User: What is the target, and where does the binder sit on it?

Reply: It is a mono/diheme cytochrome c family protein from Pseudoxanthomonas, possibly just one domain. The site is mostly loops, bordered by helices.

User: The target sequence is: MGASGQAADAVPFTAQQSAQGARVYAQHCAACHGQQLEGFSGPVLAGPAFYGREMGVPLHATFQYMAREMPVGRPGSLRREDYAALMALILEKNGYPAGDVALDYDTALHADAPLYFHRP

The starting design, a 75-residue minibinder with two helices, is: SLEGELDRALFEIQMRYHNKFKKLVRKYRRENPGLSEEEILKLARPEWKENWKKVKEEMREAIEEHKRKRRRRRR

Predicted structure:
């Protein structure tokens, strides 16, 4: 049983960061993860079919895996800022609120907040 | 909980299809030695696309069943 949703597990990222993430995602990720993060050959990354609170893993686990292993075929090939932007996109599409503080790569590597879809 | 039931149902669906996808990729890799991973994924994509439609429908059905259960528990 985790803490309550949004406020207890706040993660900093900006809407501009999420927009950058969307551009990177379209170029490098969408073929496998779907145009709307809904999954395809790769797993669901956001939306109603993503993890709920009970199965959410720490954000850092997903980020570390993504930064090391993705994109398939060219693991670790993107810039650090692009990986942070991709995480910002994933957060926004899972219902986390954007704010005025950017998510930086090192913060994402260590963030304990659970990553899950905020079901209405 | 109802949320936990949904999560488990979605996880089971996705794991089954993830395993099915891995098996499909192994088939294409065996039949096409020397191609890169990216090339193998491109070859498998049309066959997987039809399977993915079924995955999406199964997940949609699980989500709708959860919504129906949630409505019944509002007593």
């Amino acid at each position: 049983m985790g803490a309550s949703g949004q406020a207890a597990d706040a993660v900093p990222f900006t809407a501009q960061q999420s927009a950058q993430g969307a551009r990177v995602y379209a170029q490098h990720c969408a073929a496998c993860h779907g145009q709307q993060l809904e999954g395809f050959s790769g797993p669901v990354l956001a939306g109603p079919a993503f993890y709920g609170r009970e199965m959410g893993v720490p954000l850092h686990a997903t980020f570390q895996y993504m930064a090391r292993e993705m994109p398939v075929g060219r693991p670790g090939s993107l810039r650090r800022e692009d990986y942070a932007a991709l995480m910002a996109l994933i957060l926004e599409k899972n219902g986390y609120p954007a704010g005025d503080v950017a998510l930086d790569y090192d913060t994402a590597l260590h963030a304990d907040a659970p990553l899950y879809f905020h079901r209405p | 909980s109802l949320e936990g039931e949904l999560d488990r149902a979605l996880f089971e669906i996705q794991m089954r299809y993830h395993n099915k996808f891995k098996k499909l990729v192994r088939k294409y890799r065996r039949e096409n030695p020397g191609l890169s991973e990216e090339e193998i994924l491109k070859l498998a994509r049309p066959e997987w696309k039809e399977n993915w439609k079924k995955v999406k429908e199964e997940m949609r059905e699980a989500i709708e069943e959860h919504k129906r259960k949630r409505r019944r528990r509002r007593r």

How much is known about this pair?

Reply: All structures and binding effects here are a prediction model's informed guesses, not measurements.

User: The binder's Leu41 and Arg70, both in helix 2, graze the target's Val72 and Pro120 respectively. Is this binder improved by p.Leu41Ile/p.Arg70Tyr?

Reply: It appears not; predicted binding worsens. The mutant has no reliable placement on the target, and such faint original contacts do not explain why.

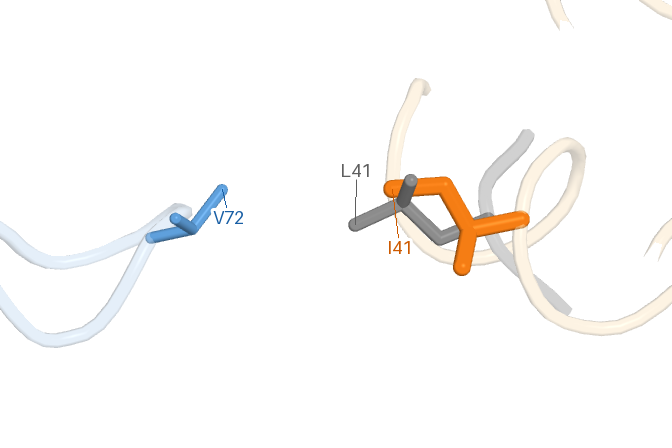
The binder's p.Leu41Ile beside target Val72, with the old side chain gray, the new one orange and target residues blue. The close-ups each come from a single predicted structure, whose polar contacts are dashed; the discussion ignores those that don't recur across predictions.

User: In helix 1, Glu3 forms a salt bridge with target Arg119, and Gln14 hydrogen-bonds to the backbone of target Ala49. Would p.Glu3Leu/p.Gln14Glu lose grip?

Reply: Yes, its predicted grip loosens greatly, and its position becomes uncertain. Leucine cannot form a salt bridge, and glutamate lacks glutamine's hydrogen-bond donor; either could matter.

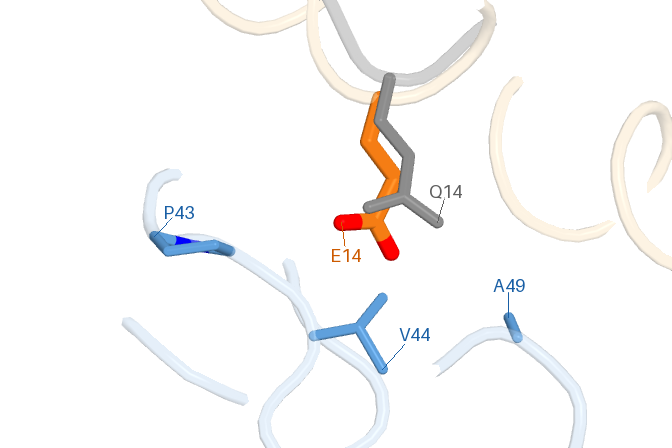
p.Gln14Glu overlaid on the earlier pose, with target Pro43, Val44 and Ala49.

User: Ser1, at the binder's tip, hydrogen-bonds to target Glu54, while Glu37 in helix 2 brushes target Val72. Which way does binding move with p.Ser1Glu/p.Glu37Asp?

Reply: Steeply downward in the prediction, with no dependable pose. Glu1 may repel the target's Glu54, though its effect cannot be separated from Asp37's.

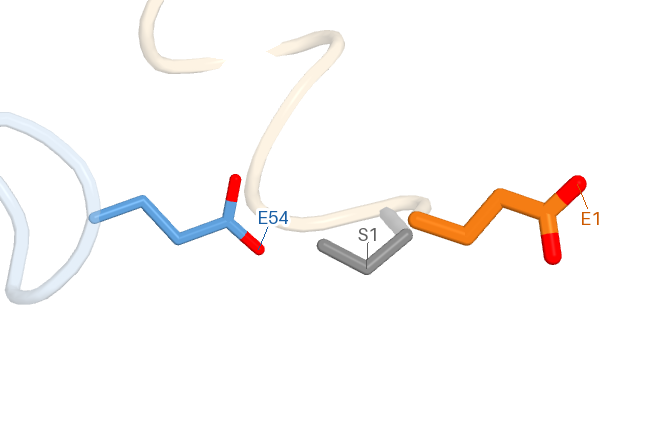
p.Ser1Glu overlaid on the earlier pose, with target Glu54.

User: Phe21 in helix 1 rests against target Ser41. Does p.Phe21Trp/p.Glu37Gly, which also replaces the side chain near target Val72, improve the binder?

Reply: It appears not; modelled binding weakens and the docking is unclear. Tryptophan may be too bulky here, or glycine may destabilize helix 2.

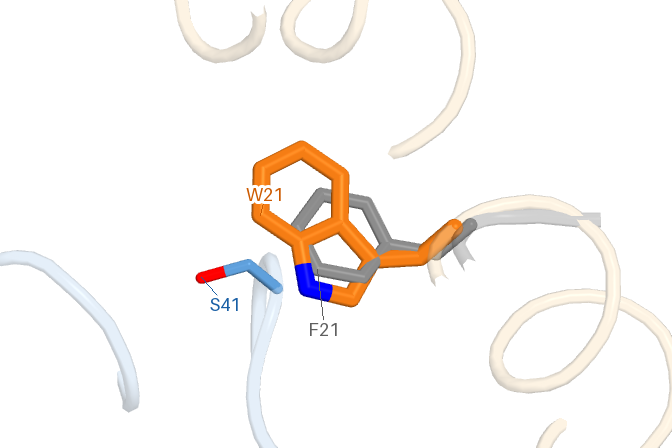
p.Phe21Trp overlaid on the earlier pose, with target Ser41.

User: Gly4 in helix 1 skims target Glu54. Trp48 in helix 2 lies against target Phe40 and Ser41 and hydrogen-bonds to Phe40's backbone. Would p.Gly4His/p.Trp48Leu loosen the grip?

Reply: Yes, greatly, according to the model, which finds no convincing pose. Leucine lacks tryptophan's broad ring and donor NH, a plausible cause, although His4 may contribute.

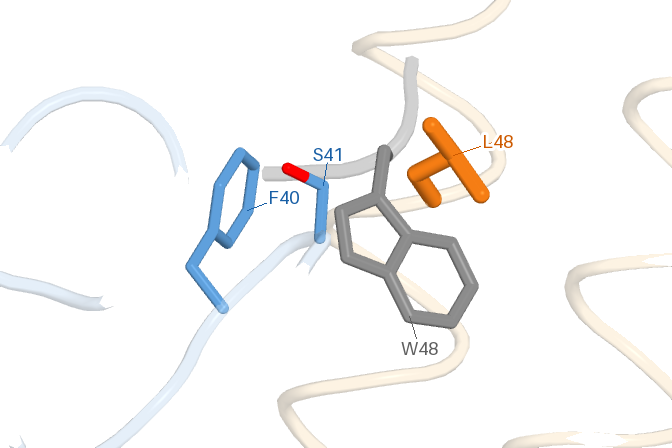
p.Trp48Leu with target Phe40 and Ser41.

User: Lys49 in helix 2 leans on target Phe40, and Leu41 only skirts target Val72. What direction does binding take with p.Leu41Ile/p.Lys49Pro?

Reply: Downward: predicted binding deteriorates, without a settled pose. Proline probably disturbs the helix, but Ile41 also appeared in an earlier weakened mutant.

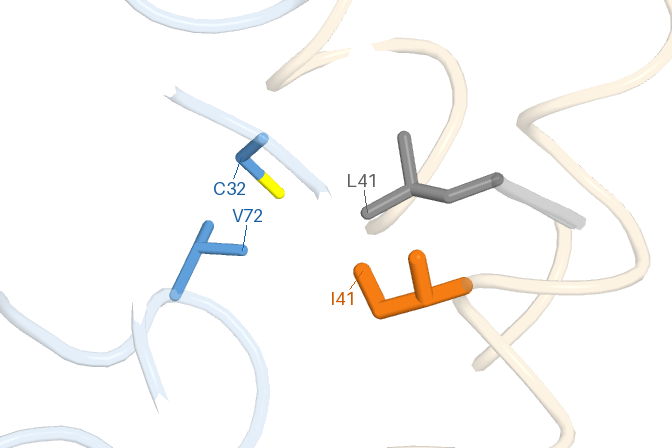
p.Leu41Ile with target Cys32 and Val72.

User: Glu3 pairs with the target's Arg119, and Leu6, a turn along helix 1, lies against the same arginine. Is p.Glu3His/p.Leu6Ile an improvement?

Reply: Apparently not; computed binding worsens and the placement is doubtful. Losing the negative charge, or reshaping the neighboring hydrophobic side chain, may weaken the hold on Arg119.

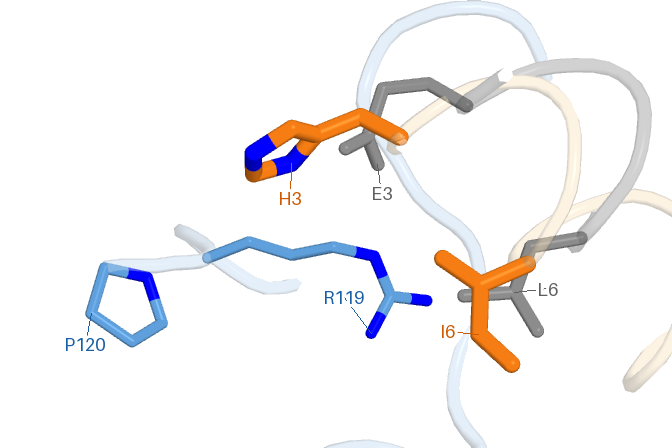
p.Glu3His/p.Leu6Ile with target Arg119 and Pro120.

User: Like Glu3, Asp7 in helix 1 forms a salt bridge with target Arg119. It also touches target Gly52 and Met55 and hydrogen-bonds to Gly52's backbone. Would p.Glu3Ser/p.Asp7Glu lose grip?

Reply: Yes, the predicted loss is large, leaving no trustworthy pose. Ser3 gives up a charge, and the longer Glu7 may fit poorly so near the target's backbone.

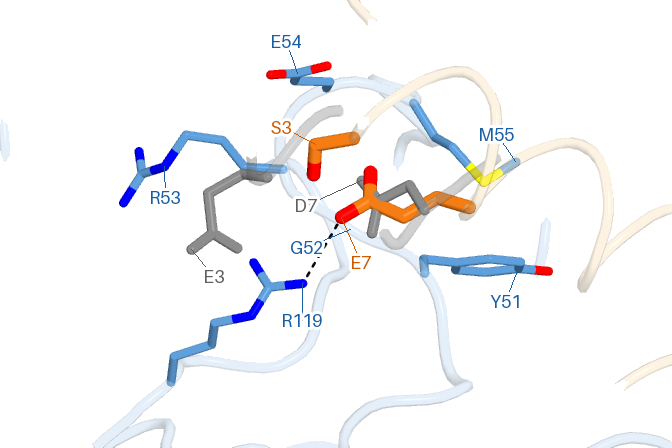
p.Glu3Ser/p.Asp7Glu with target residues including Gly52, Met55 and Arg119.

User: Leu6 and Asp7 both meet target Arg119, with Asp7 also against target Gly52 and Met55. Which way does p.Leu6Tyr/p.Asp7Tyr shift binding?

Reply: Far downward, by prediction, and the binder has no clear seat. Adjacent aromatic rings may overcrowd this part of the interface.

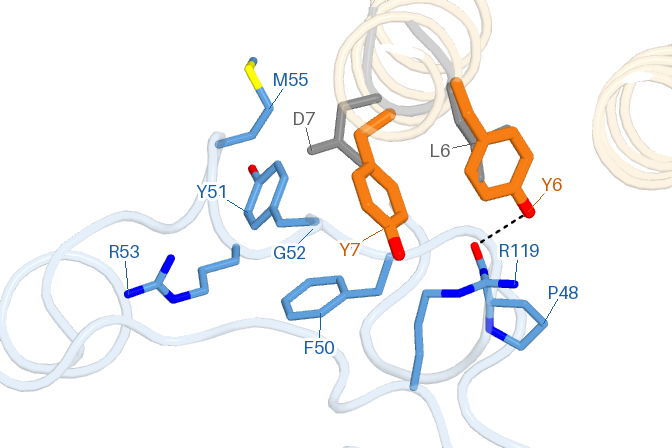
p.Leu6Tyr/p.Asp7Tyr with target residues including Gly52, Met55 and Arg119.

User: Met59 in helix 2 covers target Val44 and Ala49, while Gly4 grazes target Glu54. Does p.Gly4Tyr/p.Met59Lys make a better binder?

Reply: It appears not; predicted binding is much worse, with an unresolved pose. Lysine brings charge to a nonpolar patch and tyrosine adds bulk where there was none, so either could be responsible.

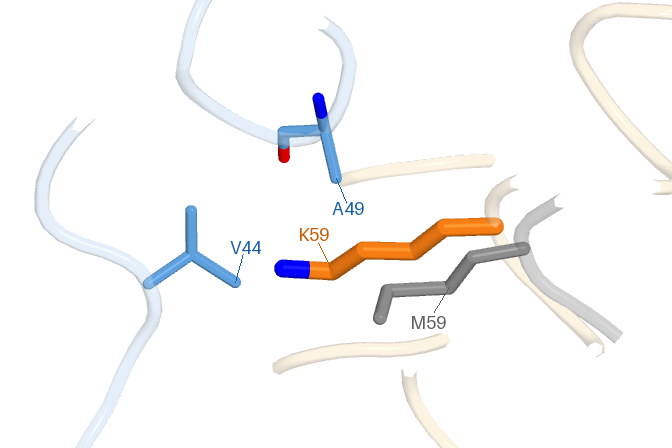
p.Met59Lys overlaid on the earlier pose, with target Val44 and Ala49.

User: In helix 2, Pro46 has no lasting target contact. Trp52 lies against target Gly39 and Phe40, hydrogen-bonding to Gly39's backbone. Would p.Pro46Ala/p.Trp52His lose grip?

Reply: No, its predicted grip tightens greatly, and it becomes the running best. The pose shifts. Ala46 still has no stable target contact, while His52 touches Phe40 and bonds to that residue's backbone instead. The binder's Phe11 gains target Tyr51, and its Gln14 gains target Pro43 and a hydrogen bond to the backbone of target Val44.

Some contacts go: binder Asp7 and Arg45 lose their bonds to the backbones of target Gly52 and Ala31, and binder Met59 leaves target Ala49. Alanine may steady the helix while the smaller histidine lets it reseat, but neither mutation can be credited alone.

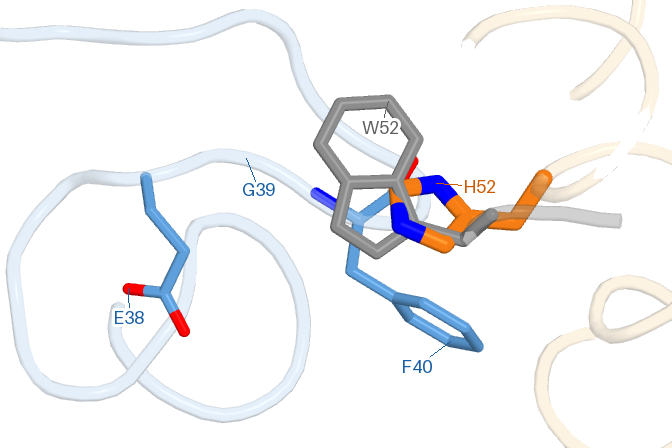
p.Trp52His with target Glu38, Gly39 and Phe40.

User: In this running best, helix 1 sets Phe11 against target Tyr51 and Met55, and Phe21 against target Ser41. Where does binding go with p.Phe11Met/p.Phe21Lys?

Reply: Sharply downward in the model, with no credible pose. Both aromatic rings are gone, and flexible chains probably replace their packing poorly.

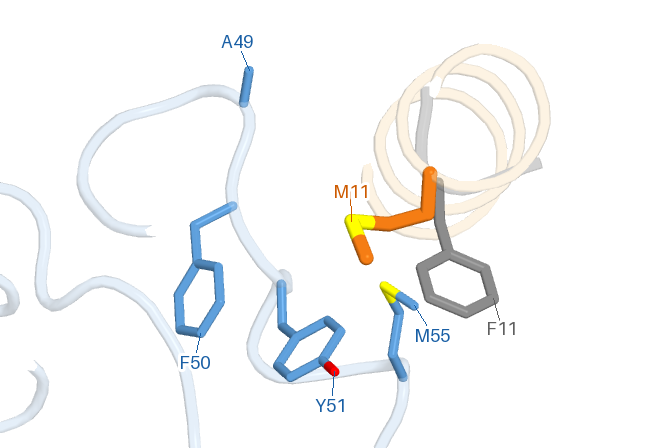
p.Phe11Met overlaid on the earlier pose, with target Ala49, Phe50, Tyr51 and Met55.

User: His18 in helix 1 touches target Pro43 and hydrogen-bonds to target Tyr65. Glu37 now rests on target Gly73. Is the binder improved by p.His18Phe/p.Glu37Met?

Reply: It appears so; predicted binding improves, and this mutant becomes the running best. Phe18 gives up the hydrogen bond but nestles against target Gly42, Pro43, Met70 and Val72, while Met37 keeps the Gly73 contact. That largely nonpolar patch plausibly prefers a hydrophobic ring, though methionine may share the credit.

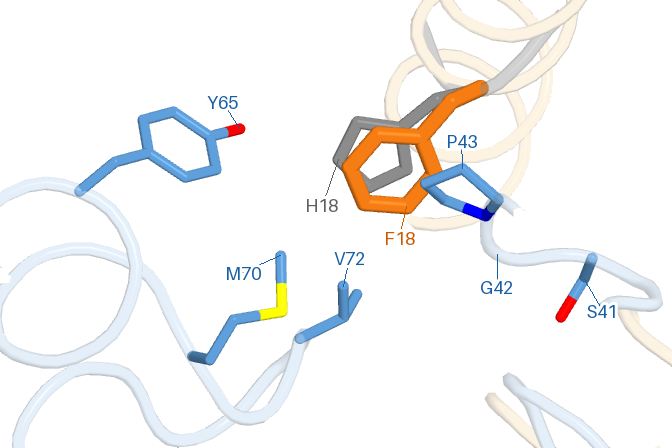
p.His18Phe with target residues including Gly42, Pro43, Tyr65, Met70 and Val72.

User: Val25 in helix 1 touches target Val72, and His52 both contacts target Phe40 and bonds to its backbone. Would p.Val25Phe/p.His52Met have a looser grip?

Reply: Yes, the modelled grip loosens. Phe25 reaches target Gly73 as well as Val72, but Met52 touches Phe40 without the hydrogen bond, and binder Arg8 leaves target Met55. Added packing may not compensate for the missing bond.

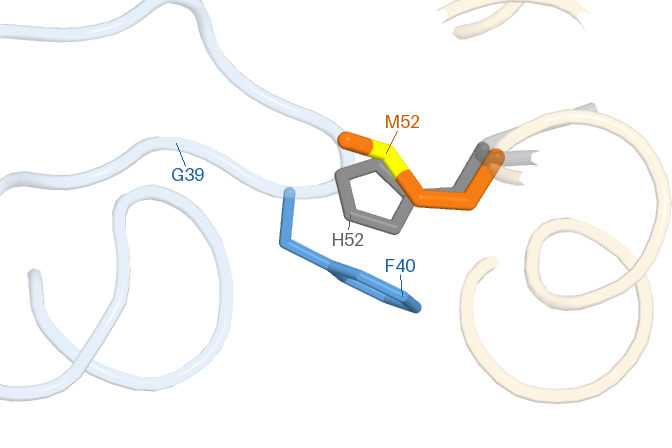
p.His52Met with target Gly39 and Phe40.

User: Arg45 in helix 2 lies across target Ala31, Cys32 and Phe40, whereas Arg70 now has no persistent target contact. Which direction does p.Arg45Asn/p.Arg70Lys take binding?

Reply: Neither; predicted binding is about the same, so the running best stands. Asn45 keeps Phe40 and hydrogen-bonds to target Ser41, perhaps offsetting its shorter reach. Lys70 makes no stable target contact either.

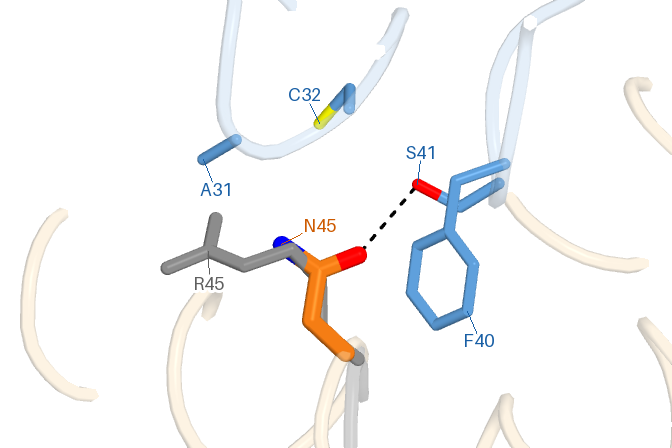
p.Arg45Asn with target Ala31, Cys32, Phe40 and Ser41.

User: Gln14 touches target Pro43 and Val44 and hydrogen-bonds to the backbones of target Val44 and Ala49. Lys49 rests on target Phe40. Does p.Gln14Met/p.Lys49Ala improve things?

Reply: It appears not; predicted binding falls greatly. Met14 retains only contact with Val44, and Ala49 of the binder hardly reaches Phe40. Binder Phe18 also loses target Val72, and His52 loses its backbone bond. Methionine cannot reproduce the amide's hydrogen bonds, a likely cause alongside the shortened side chain at 49.

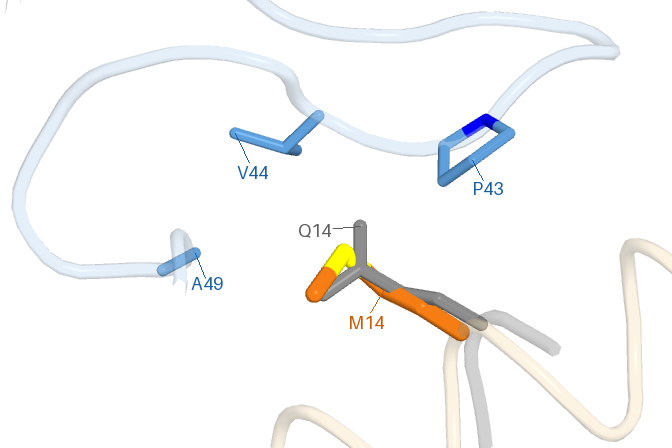
p.Gln14Met with target Pro43, Val44 and Ala49.

User: Asp7 still touches target Gly52 and Met55 and pairs with target Arg119, and Lys49 meets target Phe40. Would p.Asp7Ser/p.Lys49Arg lose grip?

Reply: No, its computed grip stays about the same, and the running best is unchanged. Ser7 keeps only Met55, while Arg49 preserves the Phe40 contact. The binder's Gly4 backbone gains a hydrogen bond to target Glu54, and its Arg8 leaves Met55. The salt bridge seems dispensable here, so the earlier setbacks involving position 7 may reflect bulk or the accompanying mutations.

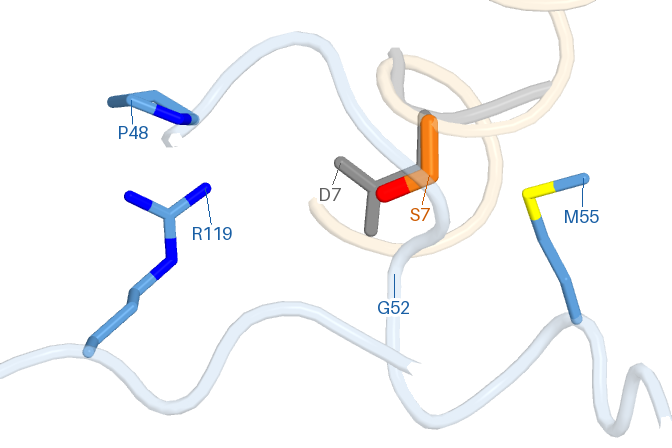
p.Asp7Ser with target Pro48, Gly52, Met55 and Arg119.

User: Neither Arg26 in helix 1 nor Glu38 in helix 2 contacts the target consistently. How does binding move with p.Arg26Lys/p.Glu38Asp?

Reply: There is no real predicted change, and the mutant is not carried forward. Lys26 forms no lasting contact, Asp38 just brushes target Arg74, and binder Arg8 loses target Met55. Swaps that preserve charge outside the main interface probably matter little.

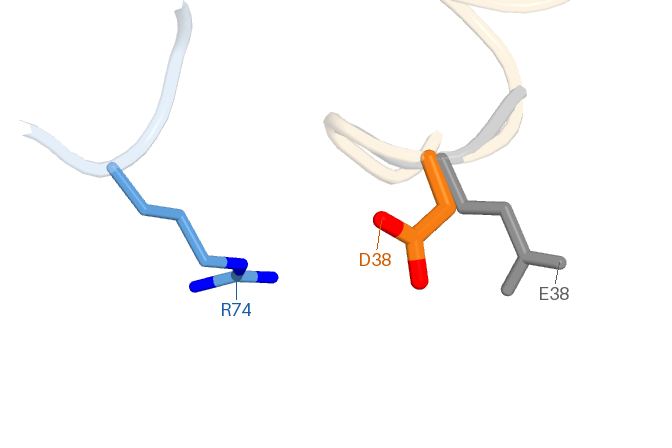
p.Glu38Asp with target Arg74.

User: Gln14 sits on target Pro43 and Val44, bonding to the Val44 and Ala49 backbones, and Leu41 grazes target Val72. Is p.Gln14Asn/p.Leu41Phe an improvement?

Reply: It appears not; predicted binding is far worse. Yet Asn14 keeps those contacts, and Phe41 settles against target Val72 and Gly73. Elsewhere, binder Asp7 and Arg8 lose target Met55, and binder Phe18 loses Val72. The shorter amide or larger ring may pull the binder out of alignment, but the contacts do not fully explain so large a drop.

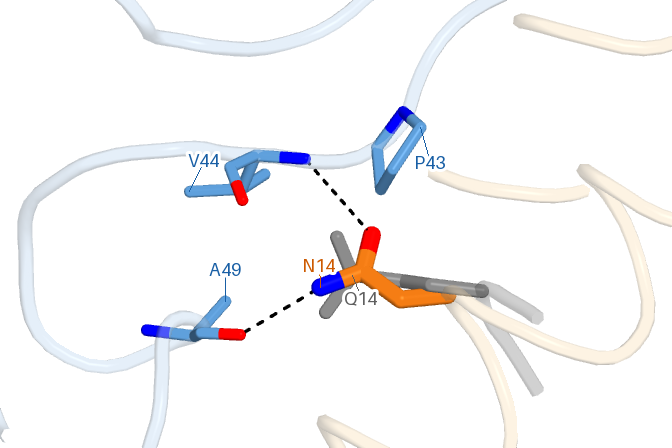
p.Gln14Asn with target Pro43, Val44 and Ala49.

User: Which design comes out best overall?

Reply: The one carrying p.His18Phe/p.Glu37Met/p.Pro46Ala/p.Trp52His. It is predicted to bind far better than the start, with a confidently modelled interface.

Its sequence is: SLEGELDRALFEIQMRYFNKFKKLVRKYRRENPGLSMEEILKLARAEWKENHKKVKEEMREAIEEHKRKRRRRRR

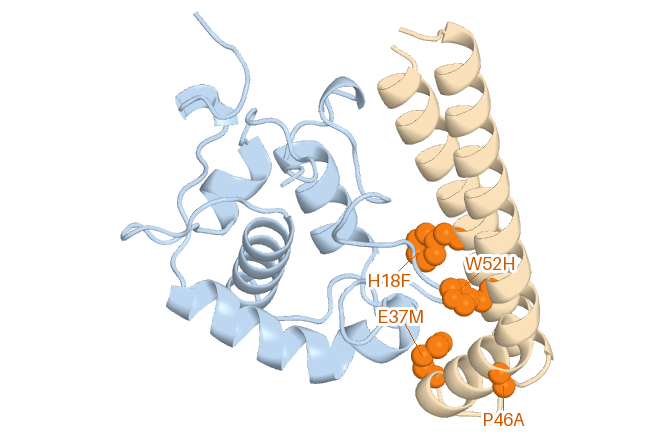
The final complex, with the target pale blue, the binder pale orange and side chains that differ from the start as orange spheres.

User: What does this target want from a binder?

Reply: The predictions favor hydrophobic packing combined with hydrogen bonds to the target's loop backbone. On binder helix 1, that means aromatic rings: Phe11 against target Tyr51 and Met55, Phe18 against target Gly42, Pro43, Met70 and Val72, and Phe21 against target Cys32 and Ser41. Among them, Gln14 supplies an amide that reaches the backbones of target Val44 and Ala49; every mutant replacing it fares far worse.

On helix 2, they favor surrounding target Phe40, with Trp48 and His52 hydrogen-bonding to its backbone and a long lysine or arginine at 49 lying against it. Helix-friendly Ala46 and Met37, beside target Gly73, accompany the predicted gains. Binder positions 26, 38, 45 and 70 tolerate the swaps tried, and position 7 accepts serine.

The predictions discourage proline within helix 2, extra bulk at binder positions 4, 6 and 7, an acidic residue facing target Glu54, and loss of the backbone hydrogen bonds from 14, 48 and 52. Since all mutations come in pairs, each preference for a single position remains an inference.